# Swaps in an antibody Fv against L-rhamnose mutarotase

Target, L-rhamnose mutarotase from the Terrabacteria group: MTQRSAFVLRVRPECVDEYVEAHREVWPEMLEALKGAGIRNYTIFRAGSEMFGYFEADDLDAAERYLSQQEICTRWQDAMARLLEERVPDGGPPPLLEVFRLE

Starting Fv, numbered sequentially along each chain (VH and VL): VH: EVQLVQSGAEVKKPGESLKISCKGSGYDFTEGYIAWVRQMPGKGLEWMGMIRPSDSKTRYSPSFQGQVTISADKSITTAYLQWSSLKASDTAMYYCARMLSIWQGYLDYWGQGTLVTVSS VL: DIVMTQTPLSSPVTLGQPASISCRSSQSVSRFLFSNELSWLQQRPGQPPRLLIYKVPSRASGVPDRFSGSGAGTDFTLKISRVEAEDVGVYYCMQGLKTPYTFGGGTKVEIK

The predicted pose of the binder on its target:
């Protein structure tokens, strides 16, 4: 059964263009890690400086365990870290809750 | 090339005030945070709190809130830890350390430590 | 607060033999799906702590490849594949997900 997750993330307003450009050419090794985790339909939408992400997997817990062990994920997140707004709750924003889906 | 250089050892009596310093060099001091970590004699590490020098935003461990003051002067790339009234139980080694971002929650460079001894 | 529990408290090891240190957190230290805000520090006798492993499993610059970190979520391990005399010291895990940031109680590695 397909599981779904979504998030909202804020980018520093002056870094929005850089964030968008980085996602036009995501590093091939990072793309391979996402595919290896079984992530599908990973889509990020932008509204101003806010980014709305959505993705699917058959087992999100397994995807998390796989991705958190991949050094490339750390390198990618470190590269993105300076673009992100620092005025956020501890642990970052919570995941979004699904309220409707048309099958 | 990144360095955090701390002020020298201090010998104090209970009730005295103290301000110790941590000077950063080799990087943009206004990027990230400076954390303070206590190590009591023969004990482990305790995160006391941190400051973002760019806007002086501070966060304290609940165990140290109201017990110390963390501050920074970005014009001289220096962070400070201070007590208004020292206690014998404040005897410890105090380290400063850098955290580049809350999205990179690790302390990558450490100062050499400042030994504070409080005794009558 | 996230409680970090390290075992063992002391790890006497014969030179050239492996060492393994466990760290468990009271709640997940994973950020999103991608990484764990879990790091390992080495403190040699008389020295400040030094970063070894950050966002397990990533090795910090200049750290020998005999040091490796593994784990996810709440269970993490630091391994030293062949202990050398310079590896004597105390090792700490640290979570950097939520303030107050917290450390494990430490594991002393010593040569027997």

All structures and binding outcomes here are computed predictions, not measurements.

## VL Leu33 to Ile, VL Thr99 to Lys

Q: What happens to binding with isoleucine in place of VL Leu33 and lysine in place of VL Thr99?

A: Predicted binding stays about the same. VL Ile33 keeps target Phe55 and Leu67 and adds Glu64. VL Lys99 replaces a hydrogen bond to target Asp90 with a salt bridge, but VH Arg59 loses its own bridge there, perhaps cancelling any gain. The starting design remains the current lead.

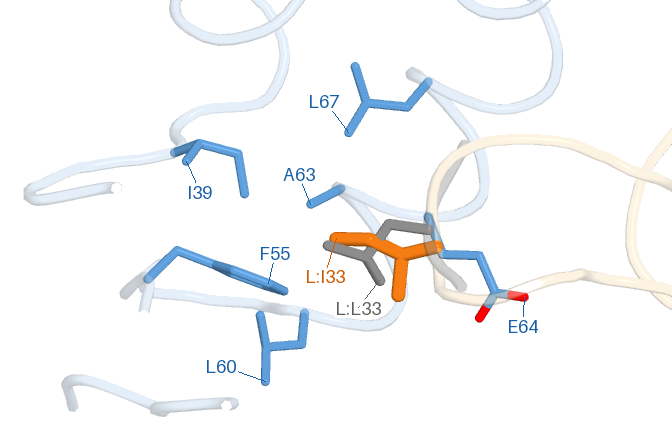
Isoleucine (orange) in place of VL Leu33 (gray), with target residues including Phe55, Glu64 and Leu67 in blue. Throughout, dashed lines are the polar contacts of just the one model drawn; some don't hold up in repeat predictions, and the text doesn't count them.

## VL Lys55 to Pro

Q: Is binding enhanced by proline in place of VL Lys55?

A: No, it is predicted to be greatly diminished, with no reliable pose. VL Lys55 forms a salt bridge with target Asp78 and a backbone hydrogen bond to Thr74. Proline lacks both the charge and a backbone NH, and may distort the loop.

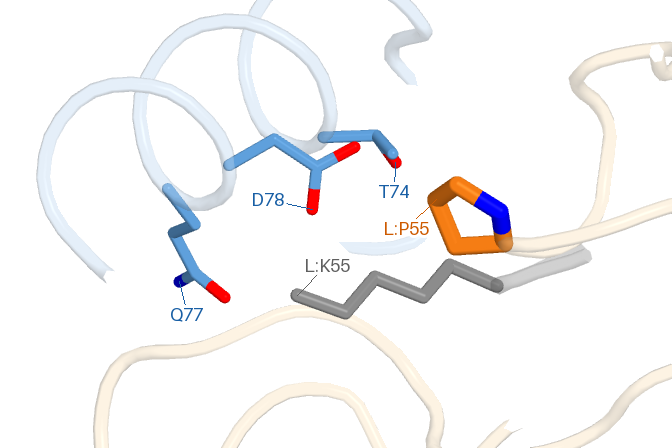
Proline in place of VL Lys55, laid onto the earlier pose beside target Thr74, Gln77 and Asp78.

## VH Arg52 to Asn, VL Phe32 to Tyr

Q: Do asparagine in place of VH Arg52 and tyrosine in place of VL Phe32 make a better binder?

A: Yes, predicted better, and this design becomes the current lead. VH Arg52 only grazes target Glu86 and Arg87, and asparagine makes no lasting contact. The VL ring moves from target Leu9 and Pro93 to Pro95. These contacts alone do not explain the gain.

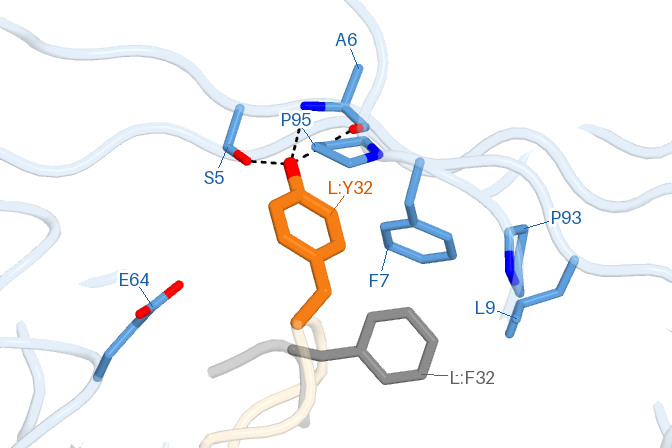
Tyrosine in place of VL Phe32, near target Phe7, Leu9, Pro93 and Pro95.

## VL Ser35 to Ile

Q: Suppose isoleucine goes in place of VL Ser35. What happens to binding?

A: Predicted binding increases, and the swap is carried forward. Serine's hydrogen bond to target Gln77 gives way to packing against Cys73 and Gln77, and VL Tyr32 also gains contact with Gln77. This helix face seems to suit a nonpolar side chain.

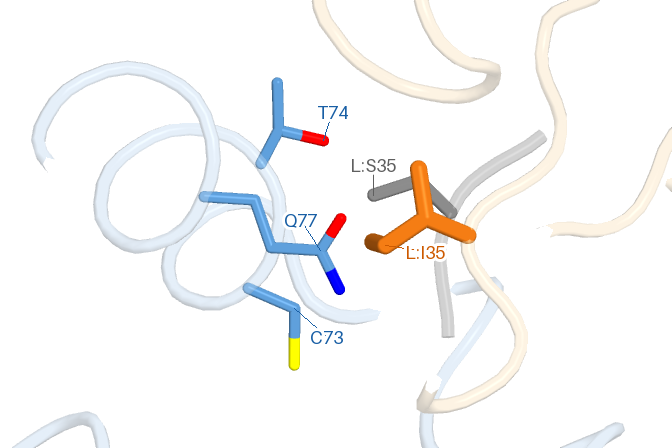
Isoleucine in place of VL Ser35, near target Cys73, Thr74 and Gln77.

## VH Ile102 to Thr, VL Leu33 to Ile

Q: Is binding enhanced by threonine in place of VH Ile102 and isoleucine in place of VL Leu33?

A: No, modelled binding is sharply diminished. VH Thr102 adds hydrogen bonds to target Glu86 and Arg87 but stops packing against Glu86. VL Leu33 now touches target Phe7, Tyr42 and Phe55, of which isoleucine keeps only Phe55. Either swap could be responsible.

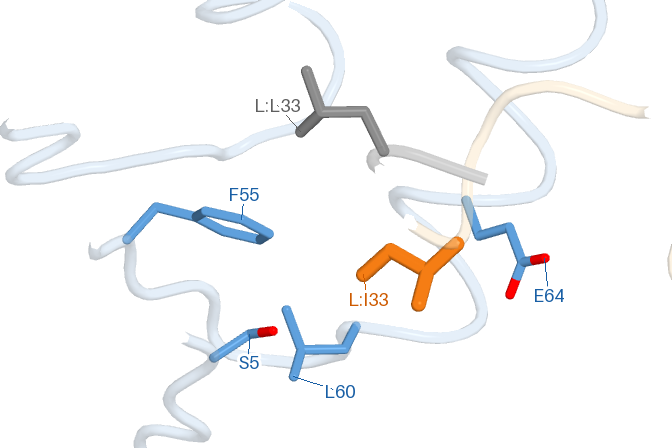
Isoleucine in place of VL Leu33, with the old binder laid onto the new pose near target Phe55, Leu60 and Glu64.

## VH Ile102 to Gly

Q: Does glycine in place of VH Ile102 make a better binder?

A: No, predicted far worse. The backbone hydrogen bond to target Glu86 survives, but the packing there disappears. Threonine loses that packing too, which suggests nonpolar bulk matters here. Glycine may also loosen CDR-H3.

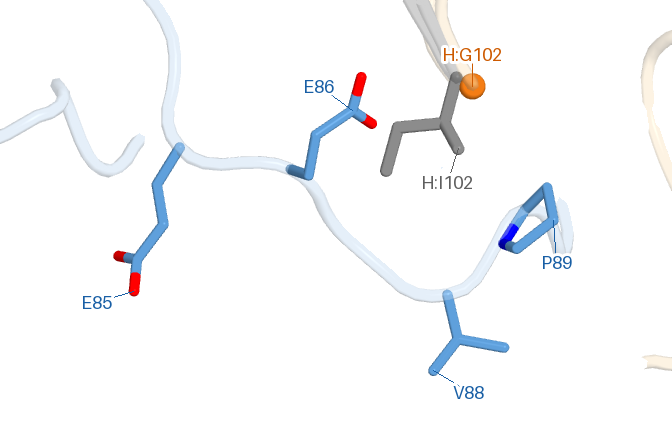
Glycine in place of VH Ile102, near target Glu85, Glu86 and Val88.

## VH Asp55 to Trp

Q: How does binding respond to tryptophan in place of VH Asp55?

A: Predicted binding decreases. Aspartate forms a salt bridge with target Arg87, whereas tryptophan rests against Glu86 and Arg87. On this charged loop, a complementary charge appears to be worth more than a large ring.

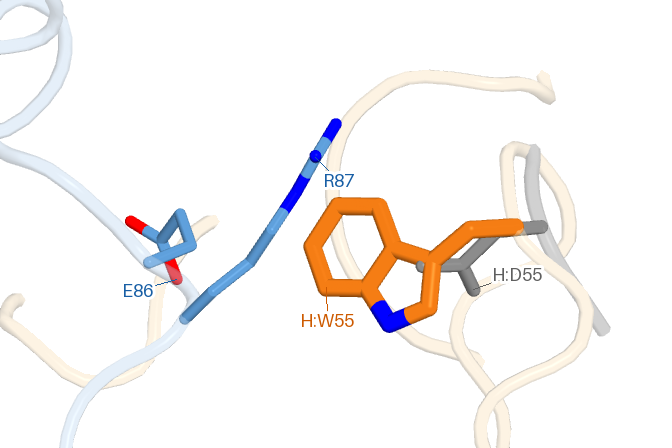
Tryptophan in place of VH Asp55, near target Glu86 and Arg87.

## VL Tyr32 to Ser, VL Leu97 to Thr

Q: Is binding enhanced by serine in place of VL Tyr32 and threonine in place of VL Leu97?

A: No, computed binding is much diminished. In the current lead, VL Tyr32 lies against target Phe7, Leu9 and Gln77, while serine merely brushes Glu64. Either residue at VL 97 hardly reaches target Gly91, so the missing ring is the likelier cause, though the swaps are not tested separately.

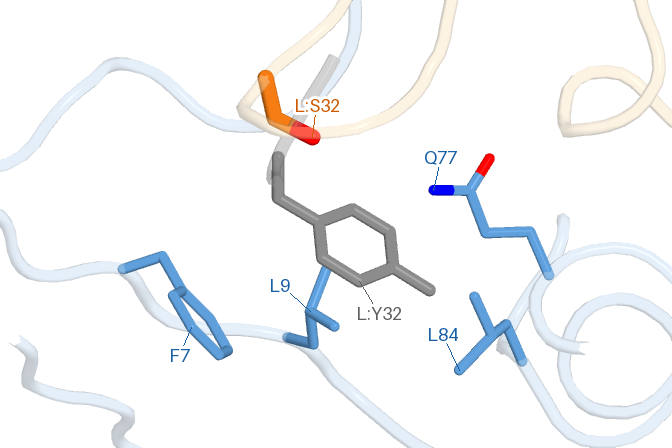
Serine in place of VL Tyr32, with target Phe7, Leu9, Gln77 and Leu84.

## VL Tyr32 to Phe

Q: Does phenylalanine in place of VL Tyr32 make a better binder?

A: No, predicted worse. The ring keeps target Leu9 and returns to Pro93, but loses Phe7 and Gln77, including the backbone hydrogen bond. This reversal isolates the hydroxyl, which may help position the ring.

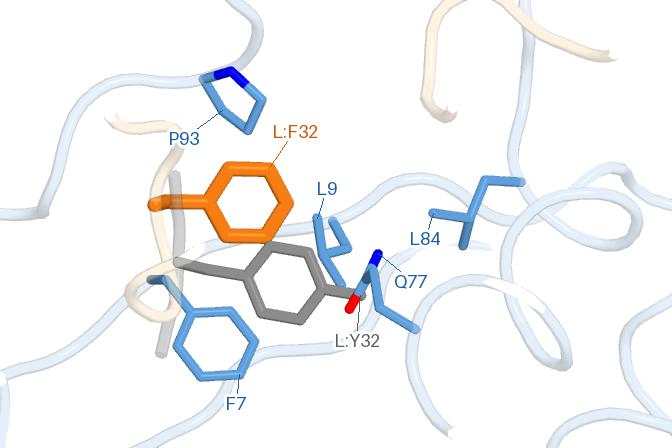
Phenylalanine in place of VL Tyr32, near target Phe7, Leu9, Gln77 and Pro93.

## VL Pro57 to Tyr

Q: What happens to binding with tyrosine in place of VL Pro57?

A: Binding is expected to decrease. Both residues touch target Ser68 and Gln69, so the larger ring finds no new partner. VL Lys55 and VL Ser58 each lose a contact with target Thr74, suggesting that the bulk displaces CDR-L2.

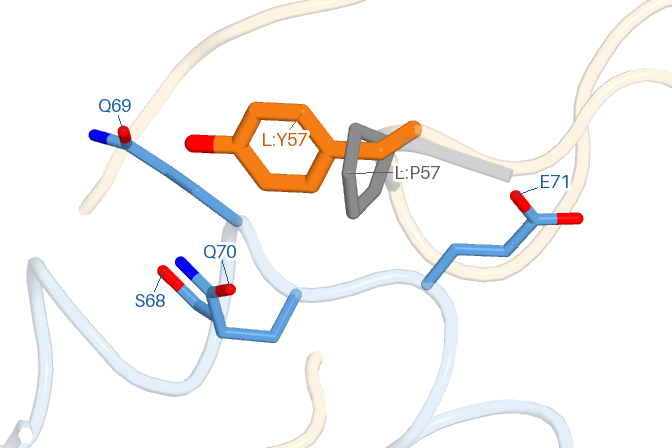
Tyrosine in place of VL Pro57, near target Ser68 and Gln69.

## VL Tyr32 to Gly

Q: Is binding enhanced by glycine in place of VL Tyr32?

A: No, predicted binding falls steeply. Packing against target Phe7, Leu9 and Gln77 gives way to a backbone hydrogen bond to Tyr42. The pose shifts, with VL Leu33 losing target Phe7 and VL Phe34 losing target Phe55. The ring probably anchors CDR-L1.

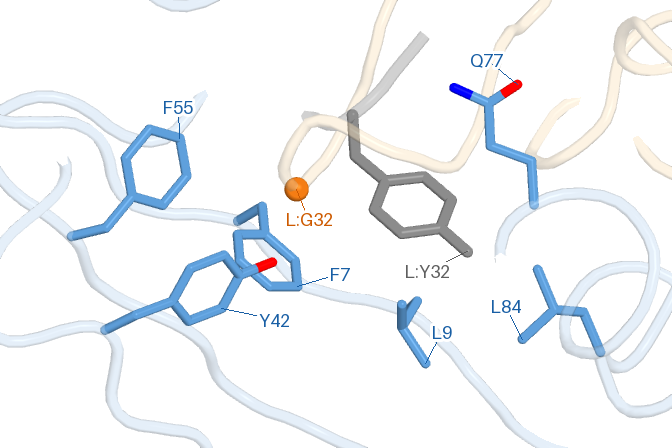
Glycine in place of VL Tyr32, with target Phe7, Leu9, Tyr42 and Gln77.

## VL Tyr32 to Glu, VL Leu33 to Phe

Q: Do glutamate in place of VL Tyr32 and phenylalanine in place of VL Leu33 make a better binder?

A: No, predicted far worse, and the Fv cannot be placed with confidence. The outgoing pair covers target Phe7, Leu9, Tyr42 and Phe55. A charge may be costly in this largely nonpolar patch, and phenylalanine may crowd it.

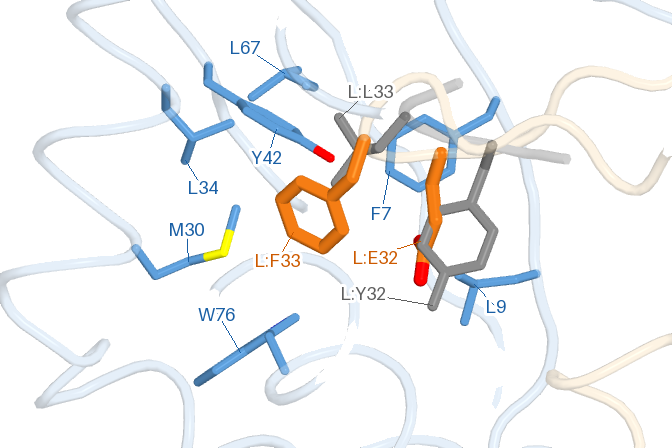
Glutamate and phenylalanine in place of VL Tyr32 and VL Leu33, with target Phe7, Leu9, Leu34 and Tyr42.

## VL Pro57 to Ser

Q: Suppose serine goes in place of VL Pro57. What happens to binding?

A: Predicted binding increases, making this design the current lead. Serine stays against target Gln69 and hydrogen bonds to the Ser68 backbone. VL Tyr32 gains target Leu84, while VL Leu33 trades target Phe7 for Leu34. Given tyrosine's result, small size probably matters alongside the hydroxyl.

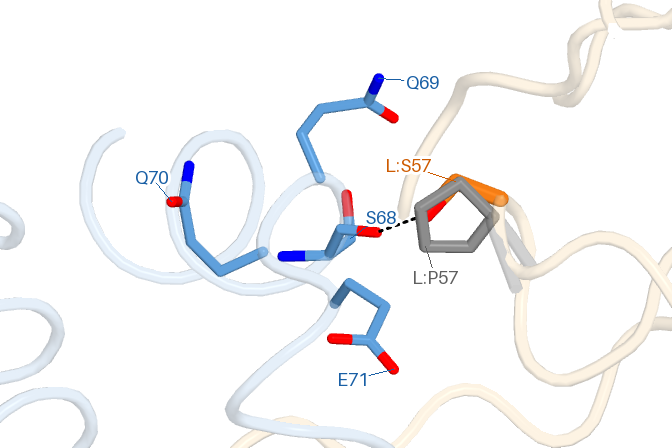
Serine in place of VL Pro57, near target Ser68 and Gln69.

## VH Trp103 to Glu, VL Tyr32 to Phe

Q: Is binding enhanced by glutamate in place of VH Trp103 and phenylalanine in place of VL Tyr32?

A: No, modelled binding is greatly diminished, and no dependable pose emerges. VH Trp103 nestles against target Leu9, Ala81 and Leu84 and hydrogen bonds to the Glu85 backbone. VL Phe32 alone costs less in an earlier design, so a charge facing this nonpolar surface probably adds to the loss.

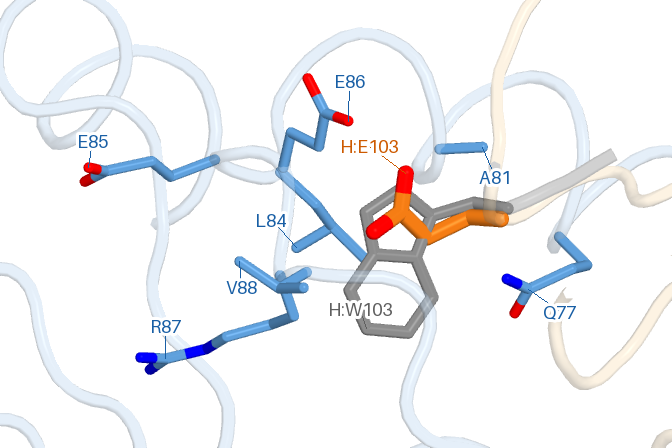
Glutamate in place of VH Trp103, with target Ala81, Leu84 and Glu85.

## VL Ile35 to Ser, VL Val56 to Gln

Q: Do serine in place of VL Ile35 and glutamine in place of VL Val56 make a better binder?

A: No, predicted far worse. Serine trades packing against target Gln77 for a hydrogen bond. Glutamine keeps valine's contact with target Ser68 and adds a hydrogen bond to its backbone. Undoing the earlier isoleucine gain likely contributes, but glutamine's share is unknown.

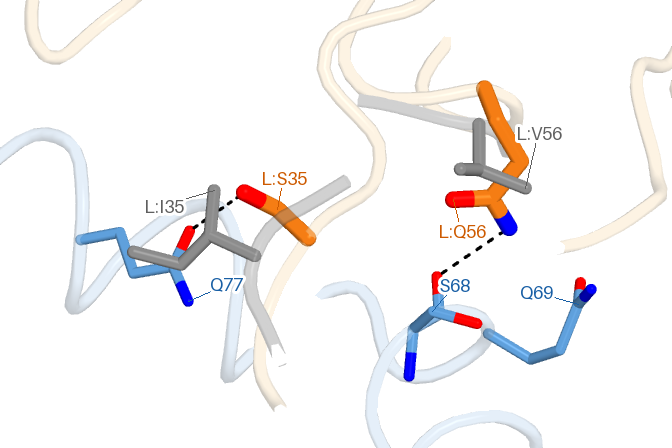
Serine and glutamine in place of VL Ile35 and VL Val56, near target Ser68, Gln69 and Gln77.

## What this target wants

The best design overall carries VH Asn52, VL Tyr32, VL Ile35 and VL Ser57. It is predicted to bind far better than the start, with a confidently modelled interface.

Final Fv: VH: EVQLVQSGAEVKKPGESLKISCKGSGYDFTEGYIAWVRQMPGKGLEWMGMINPSDSKTRYSPSFQGQVTISADKSITTAYLQWSSLKASDTAMYYCARMLSIWQGYLDYWGQGTLVTVSS VL: DIVMTQTPLSSPVTLGQPASISCRSSQSVSRYLFINELSWLQQRPGQPPRLLIYKVSSRASGVPDRFSGSGAGTDFTLKISRVEAEDVGVYYCMQGLKTPYTFGGGTKVEIK

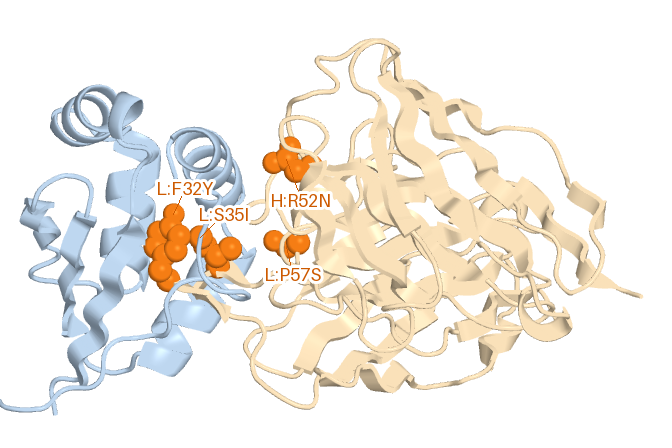
The final complex, with the target pale blue, the binder pale orange and side chains that differ from the start as orange spheres.

The predictions favor a largely nonpolar core: VL Tyr32 and VH Trp103 against target Leu9 and Leu84, VL Leu33 and VL Phe34 against target Phe55, VL Ile35 against target Gln77, and VH Ile102 against target Glu86. Around it they favor complementary charges, VL Lys55 for target Asp78 and VH Asp55 for target Arg87, and a small hydrogen bond donor at VL 57.

They disfavor removing or charging the core rings, proline at VL 55, and bulky aromatics at VL 57 or VH 55. At VL 35 and VH 102, designs that exchange the isoleucine for a hydrogen-bonding side chain are predicted to bind less well.